Tuning a minibinder against a DUF1905 protein

The target is a DUF1905 domain-containing protein from Actinomycetota.

Target sequence: MRFRATVRLDGKTATGINVPAEVMEALGGGKRPPVKVTIKGHTYSSTVGTMRGVAKIPLSAENREAAGVNAGDEVDVDVEPDDSPREVAVPDDLAKALHGDAEAERCFEGLSPSRKKAYVTWIEQAKKAETRERRVAQAVTELSEGKPKR

Its site spans strands, loops and helices, with a small nonpolar patch flanked by many lysines and arginines. The binder has 91 residues and meets this site with three helices.

Starting design: SKEALLEALSIAREIIEEIEEAAEEENEEGGGNYGGYTSEDVDYLASMFEQNAGELYNILDDDEELTDEQQARVILFLLDFAYFLIEFANQ

Computed backbone of the complex, before any changes:
Amino acid sequence: MRFRATVRLDGKTATGINVPAEVMEALGGGKRPPVKVTIKGHTYSSTVGTMRGVAKIPLSAENREAAGVNAGDEVDVDVEPDDSPREVAVPDDLAKALHGDAEAERCFEGLSPSRKKAYVTWIEQAKKAETRERRVAQAVTELSEGKPKR
Amino acid sequence: SKEALLEALSIAREIIEEIEEAAEEENEEGGGNYGGYTSEDVDYLASMFEQNAGELYNILDDDEELTDEQQARVILFLLDFAYFLIEFANQ
Repeated sequence: MRFRATVRLDGKTATGINVPAEVMEALGGGKRPPVKVTIKGHTYSSTVGTMRGVAKIPLSAENREAAGVNAGDEVDVDVEPDDSPREVAVPDDLAKALHGDAEAERCFEGLSPSRKKAYVTWIEQAKKAETRERRVAQAVTELSEGKPKR
Repeated sequence: SKEALLEALSIAREIIEEIEEAAEEENEEGGGNYGGYTSEDVDYLASMFEQNAGELYNILDDDEELTDEQQARVILFLLDFAYFLIEFANQ
């Protein structure tokens, strides 16, 4: 689904893209469809939200930089349904660590898919093996205390 | 400090979850209303938080000191989060 939109300054610094009603209808995922968004050849994942009856997709500072756009720019936007599986794929090192701590495993399993993905993404973004191991250990500690921070 | 900013992000996430719980309870008789927020308000906040979260947590988990730019990135996100909470409460 392609449309032209302005990169809107929806917050004090936060930007977003308004999604036309016909595009929302064509997406077919209800009011909160998960989507893949492409702007100037840069593709990112998001979920369509609603603010005061208007469908909007947030556009983070990192995604603005990657796409080479700024607030006020008029851009071509391509939005497609994100049919990725709902279940979050847990990497083996995190899965093993959680299995070794029943409280952490219970807390993690009770997290929303979004929060589970936040932990997985944070762990997988580590470039050094030492950093990744520390993030796994830290995740287990936070979860075992019932105080997830991601 | 990094710890303080991480705590602030954790609190923002908890606020989203509390609003989500309140919205779900509203669908049941006797459910609570958490600050008057609708499920639509929560959807936008959650979407915004989710898109930003990976980079923010990565910035705050590094062993090195924050650059001024990195610190501003986290603080401005938190300020926008607060801005949207206020905007949604006033509708």

All structures and outcomes here come from comparing computed models, and none is measured. Each trial makes several swaps in the running best, initially the starting design.

Trial 1. Problem: Binder Asp61 forms salt bridges with target Arg134 and Arg135, and binder Arg73 with target Glu62. What is the expected effect of D61E+R73N? Solution: It is expected to diminish binding greatly, and is dropped. The variant cannot be placed reliably, so its contacts are unknown. Losing the charge that pairs with Glu62 may contribute.

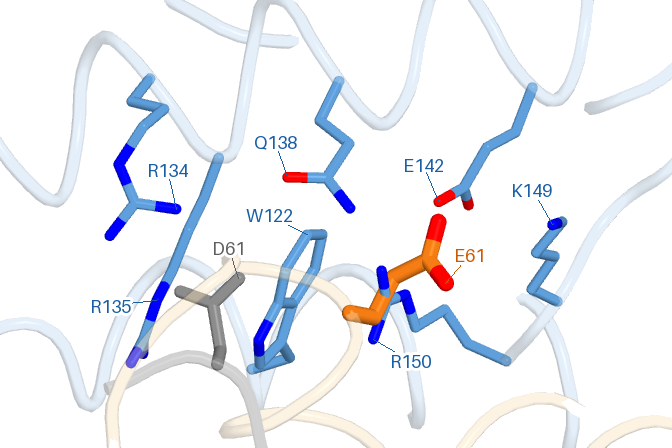
D61E near target Arg134 and Arg135, with the old side chain gray, the new one orange and target residues blue. Dashes in these pictures mark polar contacts in a single prediction; a bond that most other predictions lack is treated as absent in the text.

Trial 2. Problem: Binder Tyr83 rests against target Gly11 and Lys12, while binder Gln91 grazes target Arg52. Is Y83I+Q91W predicted to bind more tightly than the running best? Solution: No; predicted binding is far weaker. No dependable pose emerges, though isoleucine may cover that loop less well than a flat ring.

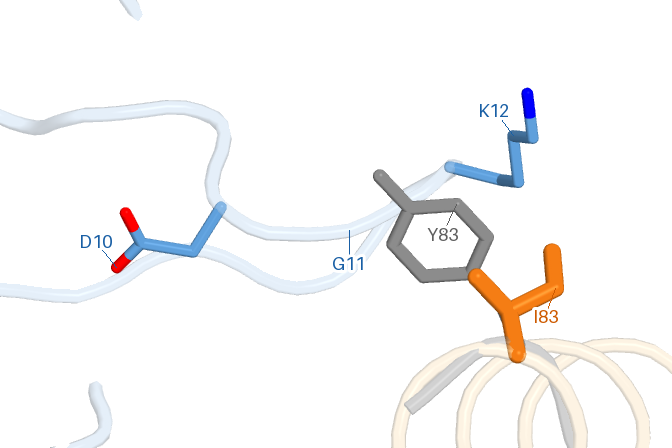
Y83I beside target Asp10, Gly11 and Lys12.

Trial 3. Problem: Binder Arg13 hydrogen-bonds to the backbone of target Arg150 and lies against like-charged target Arg115. Binder Glu55 similarly adjoins target Glu62. What is the predicted effect of R13Y+E55D? Solution: Negative, and strongly so. The placement is too uncertain for contacts to explain why.

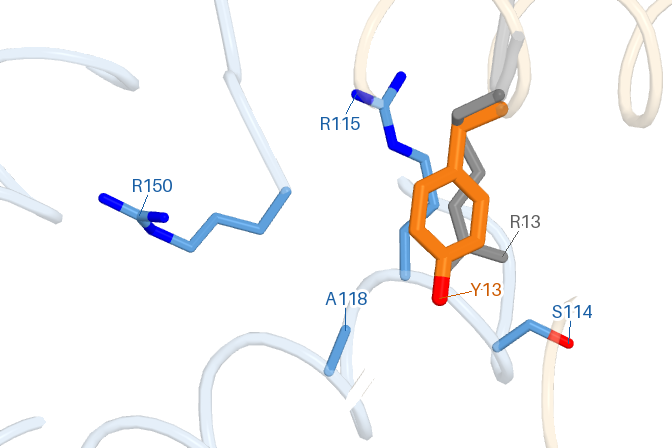
R13Y among target Ser114, Arg115 and Arg150.

Trial 4. Problem: Binder Asn58 hydrogen-bonds to target Arg135, binder Asp80 to the target backbone from Lys12 to Ala14, and binder Glu87 pairs with target Arg52. What should we expect of N58L+D80R+E87L? Solution: Binding is expected to fall sharply. The new contacts are unresolved, but all three swaps replace polar partners, and arginine probably fits poorly in a loop that cradles a small carboxylate.

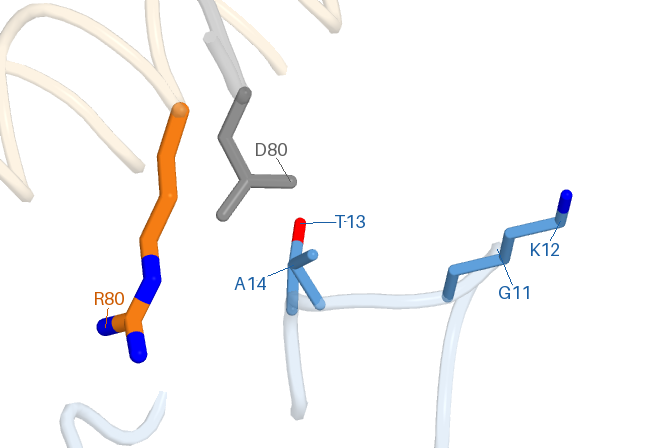
D80R beside target Gly11, Lys12, Thr13 and Ala14.

Trial 5. Problem: Binder Arg13 touches target Arg115 and Arg150, and binder Gln51 hydrogen-bonds to target Ser46, Ser60, Asn63 and the Pro58 backbone. Does R13Q+Q51I tighten modelled binding? Solution: No; it is predicted to be weaker. The pose is uncertain, but isoleucine's side chain cannot make glutamine's hydrogen bonds, a plausible cost.

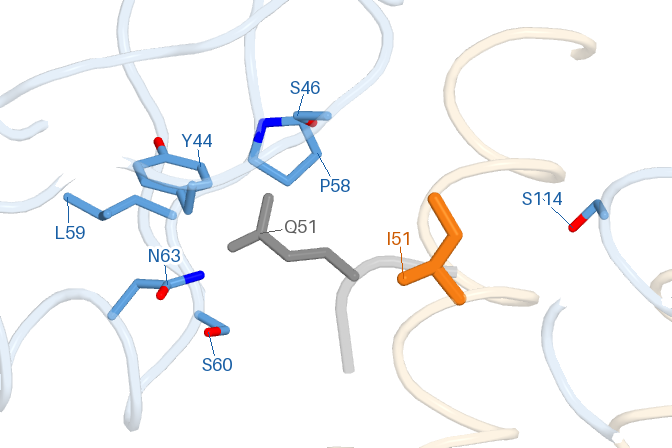
Q51I near target Ser46, Pro58, Ser60 and Asn63.

Trial 6. Problem: Binder Glu55 adjoins target Glu62, binder Asp61 pairs with target Arg134 and Arg135, and binder Glu87 with target Arg52. What is the computed effect of E55R+D61N+E87I? Solution: Negative. With no trustworthy pose, we can only suspect that losing salt bridges outweighs any relief of repulsion near Glu62.

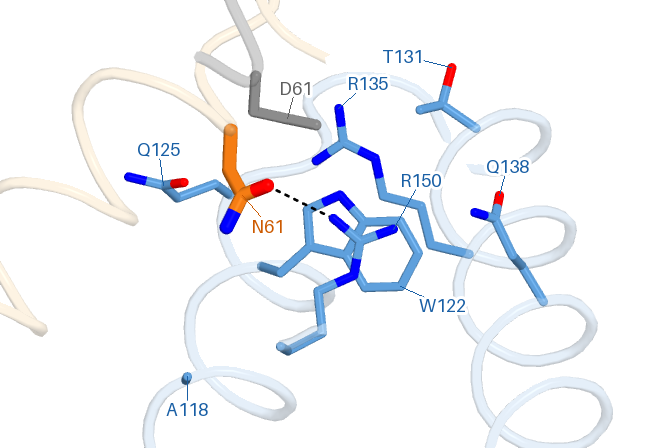
D61N near target Trp122, Thr131 and Arg135.

Trial 7. Problem: Binder Glu18 has no lasting contact with the target, and binder Phe88 leans on target Met51. What is the expected effect of E18D+F88L? Solution: It is expected to enhance binding, and becomes the running best. Leu88 keeps the nonpolar contact with Met51, while Asp18 still has no steady partner. The contacts do not explain the gain.

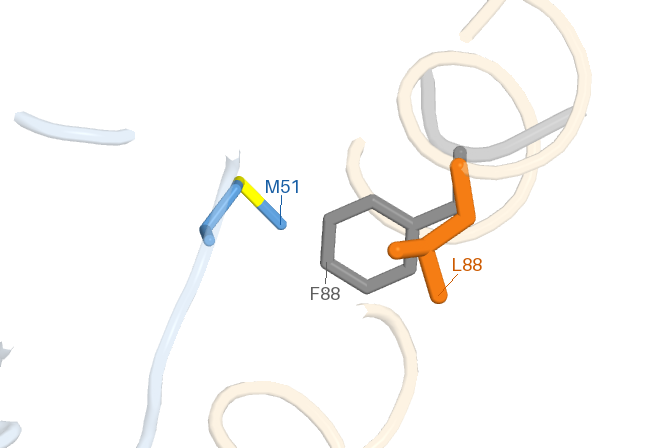
F88L beside target Met51.

Trial 8. Problem: Binder Glu50 skims target Arg32, Thr47 and Ser114, while binder Gln51 holds its hydrogen bonds around target Ser46 and Ser60. Is E50R+Q51M predicted to bind more tightly? Solution: No; predicted binding is much weaker. The binder shifts, its Arg50 finds no steady partner, and its new methionine touches only target Pro58. As in trial 5, losing glutamine's amide may remove an anchor.

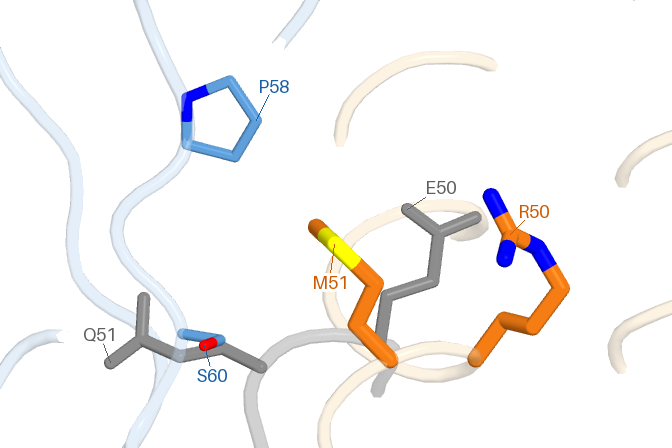
E50R+Q51M with target Pro58 and Ser60.

Trial 9. Problem: Binder Arg13 now hydrogen-bonds to target Ser114 as well as the Arg150 backbone, and binder Tyr83 covers target Gly11 and Lys12. What is the predicted effect of R13Q+Y83R? Solution: Negative, by a wide margin. No reliable placement results. Losing the ring may hurt again, as may a positive charge near Lys12, but neither swap is tested alone.

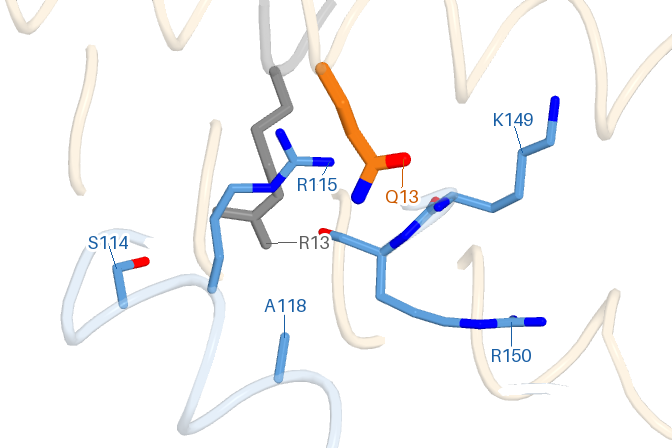
R13Q near target Ser114, Arg115 and Arg150.

Trial 10. Problem: Binder Arg13 contacts target Ser114, Arg115 and Arg150. Binder Asp61 hydrogen-bonds to target Trp122 and pairs with target Arg134 and Arg135. What should we expect of R13E+D61E? Solution: Binding is expected to diminish greatly. An acid near arginines looks attractive, but the complex is too uncertain to show why the pair loses.

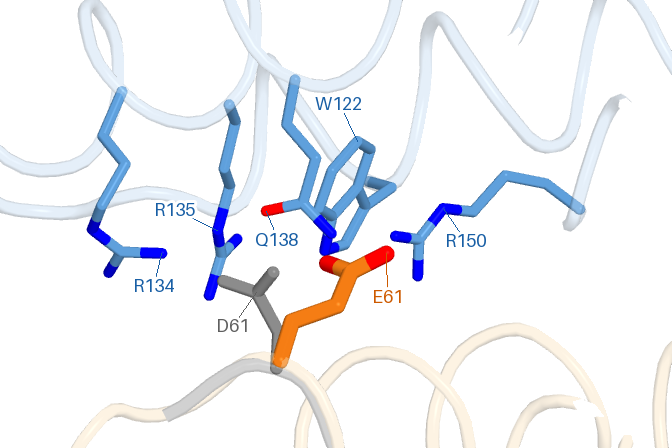
D61E beside target Trp122, Arg134 and Arg135.

Trial 11. Problem: Binder Arg13 still lies against target Arg115 and Arg150, and binder Glu87 makes a salt bridge and a backbone hydrogen bond with target Arg52. Does R13E+E87D tighten modelled binding? Solution: No; it is predicted to be far weaker. Glu13 only brushes Arg115, and Asp87 keeps the salt bridge without the hydrogen bond. Binder Tyr57 also loses its bond to the Arg150 backbone. Position 13 seems to surrender its contacts without gaining a charge pair.

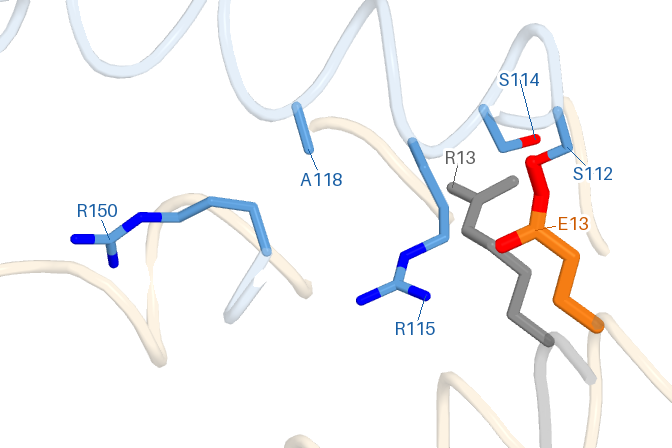
R13E near target Ser112, Ser114, Arg115 and Arg150.

Trial 12. Problem: Binder Asp61 engages target Trp122, Arg134 and Arg135, and binder Leu76 sits against target Thr13. What is the computed effect of D61E+L76A? Solution: Negative. Glu61 touches Trp122 and bonds to Arg134 through its own backbone, but both salt bridges disappear, and Ala76 scarcely reaches Thr13. Either loss could account for the decline.

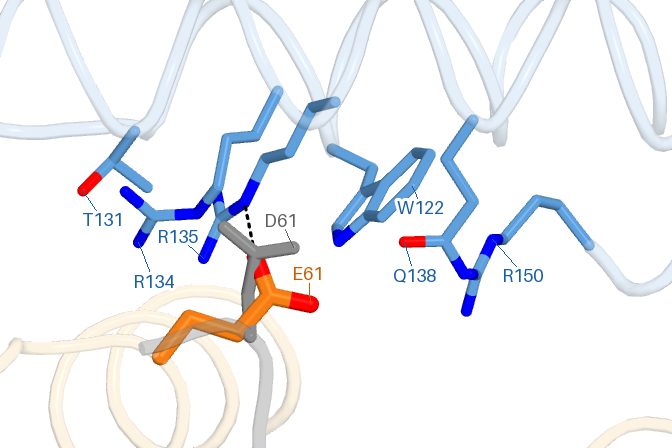
D61E among target Trp122, Thr131, Arg134 and Arg135.

Trial 13. Problem: Binder Asn27 has no steady target partner, binder Met48 touches target Pro58, and binder Glu87 pairs with target Arg52. What is the expected effect of N27E+M48F+E87D? Solution: It is expected to diminish binding. Glu27 stays unengaged, Phe48 meets target Ala14 instead of Pro58, and Asp87 retains both links to Arg52. Binder Tyr44 loses a hydrogen bond to target Asp10, but the contacts single out no cause.

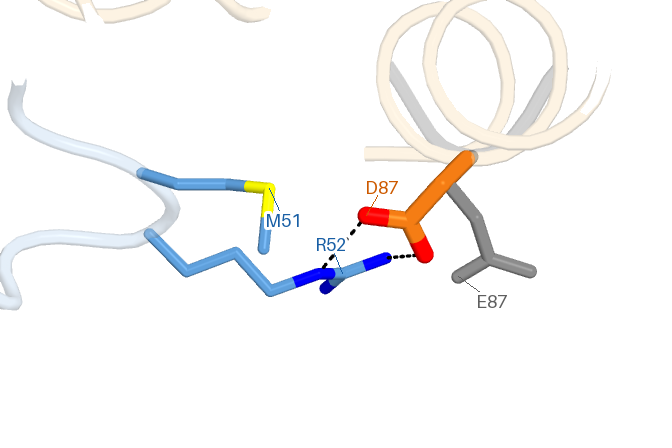
E87D beside target Met51 and Arg52.

Trial 14. Problem: Binder Arg13 sits near like-charged target Arg115, binder Glu14 makes no lasting contact, and binder Glu17 forms a salt bridge with Arg115. Is R13E+E14N+E17L predicted to bind more tightly? Solution: Yes, predicted binding is tighter, and this becomes the running best. Glu13 pairs with target Arg150, Asn14 hydrogen-bonds to target Arg115 and the Lys149 backbone, and Leu17 nestles against target Ser114, Arg115, Ala118 and Arg150. Binder Asp18 and Glu21 now pair with Arg115. Since R13E also appears in two losing trials, the benefit probably depends on this helix face changing together, with leucine supplying packing and nearby acids taking over the charge pairing.

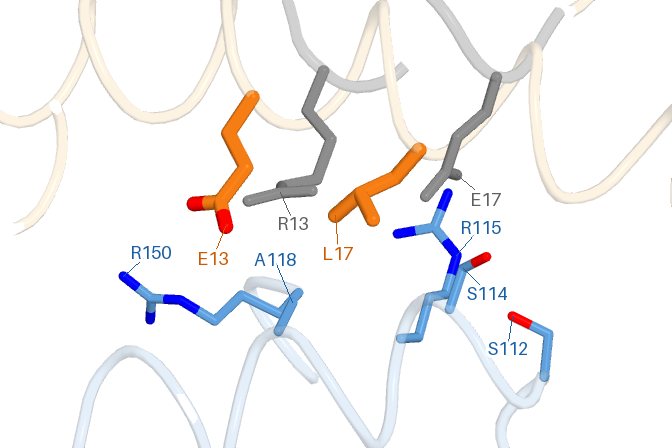
R13E+E17L with target Ser114, Arg115, Ala118 and Arg150.

Trial 15. Problem: Binder Met48 touches target Pro58. Binder Asp61 now pairs only with target Arg135, while its backbone bonds to target Arg134. What is the predicted effect of M48F+D61E? Solution: Positive, so both swaps join the running best. Phe48 meets target Ala14, and Glu61 keeps those two links while adding packing and a hydrogen bond with target Trp122. Both swaps appear earlier in losing combinations. The remodelled first helix may let the longer acid fit, or their earlier companions may have masked a benefit.

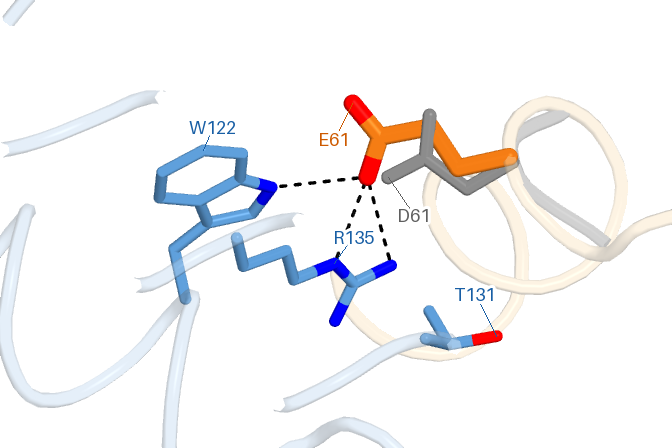
D61E with target Trp122, Thr131 and Arg135.

Trial 16. Problem: Binder Tyr44 lies across target Gly49, Met51, Lys56 and Pro58, and binder Leu88 also touches Met51. What should we expect of Y44R+L88K? Solution: Binding is expected to drop steeply. The variant has no dependable pose, but two positive charges probably suit this nonpolar patch poorly, especially with target Arg52 and Lys56 nearby.

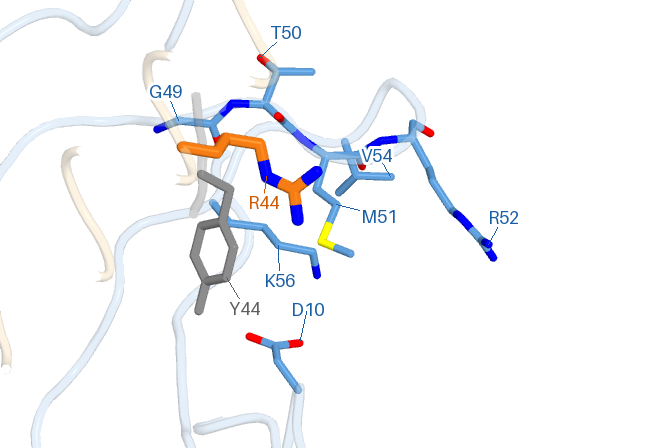
Y44R near target Gly49, Met51, Arg52 and Lys56.

Trial 17. Problem: Binder Glu21 touches target Ser112 and pairs with target Arg115, while binder Asn27 remains unengaged. Does E21D+N27E tighten modelled binding? Solution: No, predicted binding is essentially unchanged, and the running best stays. Asp21 keeps the salt bridge and hydrogen-bonds to Ser112, and Glu27 finds no steady partner. Either acid appears to serve at position 21.

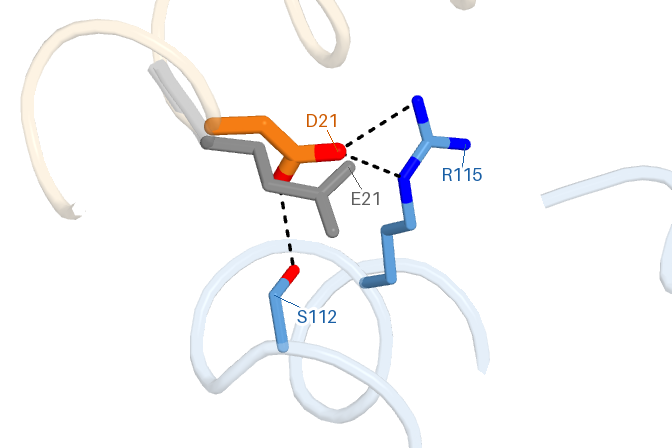
E21D beside target Ser112 and Arg115.

Trial 18. Problem: Binder Phe48 touches target Ala14, and binder Tyr57 rests on target Trp122 while its backbone bonds to target Arg135. What is the computed effect of F48W+Y57Q? Solution: Negative, and heavily so. Trp48 reaches both Ala14 and target Pro58, but Gln57 makes only glancing contacts. Lost aromatic packing is a likely cause, though tryptophan's bulk could also contribute.

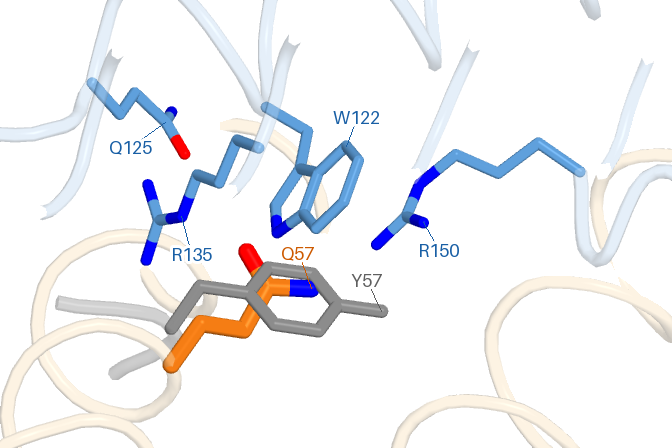
Y57Q near target Trp122, Gln125, Arg135 and Arg150.

The overall best is the design from trial 15, carrying R13E+E14N+E17L+E18D+M48F+D61E+F88L. It is predicted to bind far better than the start, with a confidently modelled interface.

Final sequence: SKEALLEALSIAENIILDIEEAAEEENEEGGGNYGGYTSEDVDYLASFFEQNAGELYNILEDDEELTDEQQARVILFLLDFAYFLIELANQ

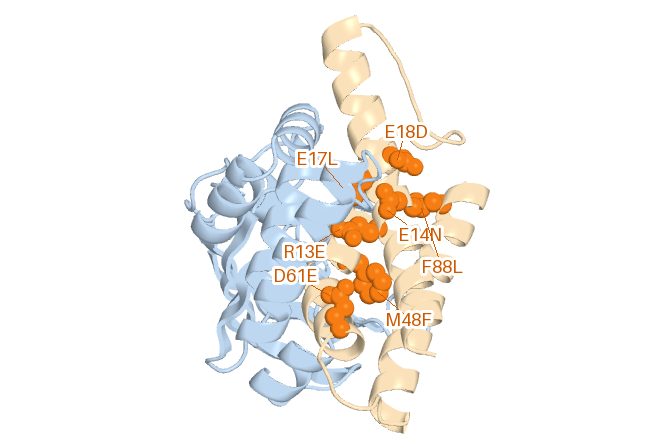
The final complex, with the target pale blue, the binder pale orange and side chains that differ from the start as orange spheres.

What does this target want? The predictions favor acids facing its basic residues, combined with nonpolar packing. On the binder's first helix, that means Glu13 for target Arg150, Asn14 and acids at 18 and 21 for target Arg115, and Leu17 packed among them.

On the second helix, they favor aromatic binder residues: Tyr44 on target Met51 and Pro58, Phe48 on target Ala14, and Tyr57 on target Trp122. Binder Gln51 supplies an amide for target Ser46 and Ser60, and position 61 suits an acid for target Arg135, its preferred length apparently depending on context. On the third helix, the favored design keeps Asp80 and Tyr83 at the loop around target Lys12, nonpolar Phe84 and Leu88 on target Met51, and Glu87 beside target Arg52.

Because every swap comes with others, individual preferences remain inferences. Still, the predictions argue against adding positive charges to this face, replacing binder Gln51 with a nonpolar residue, removing the interface tyrosines, or changing position 13 without its neighbors at 14 and 17.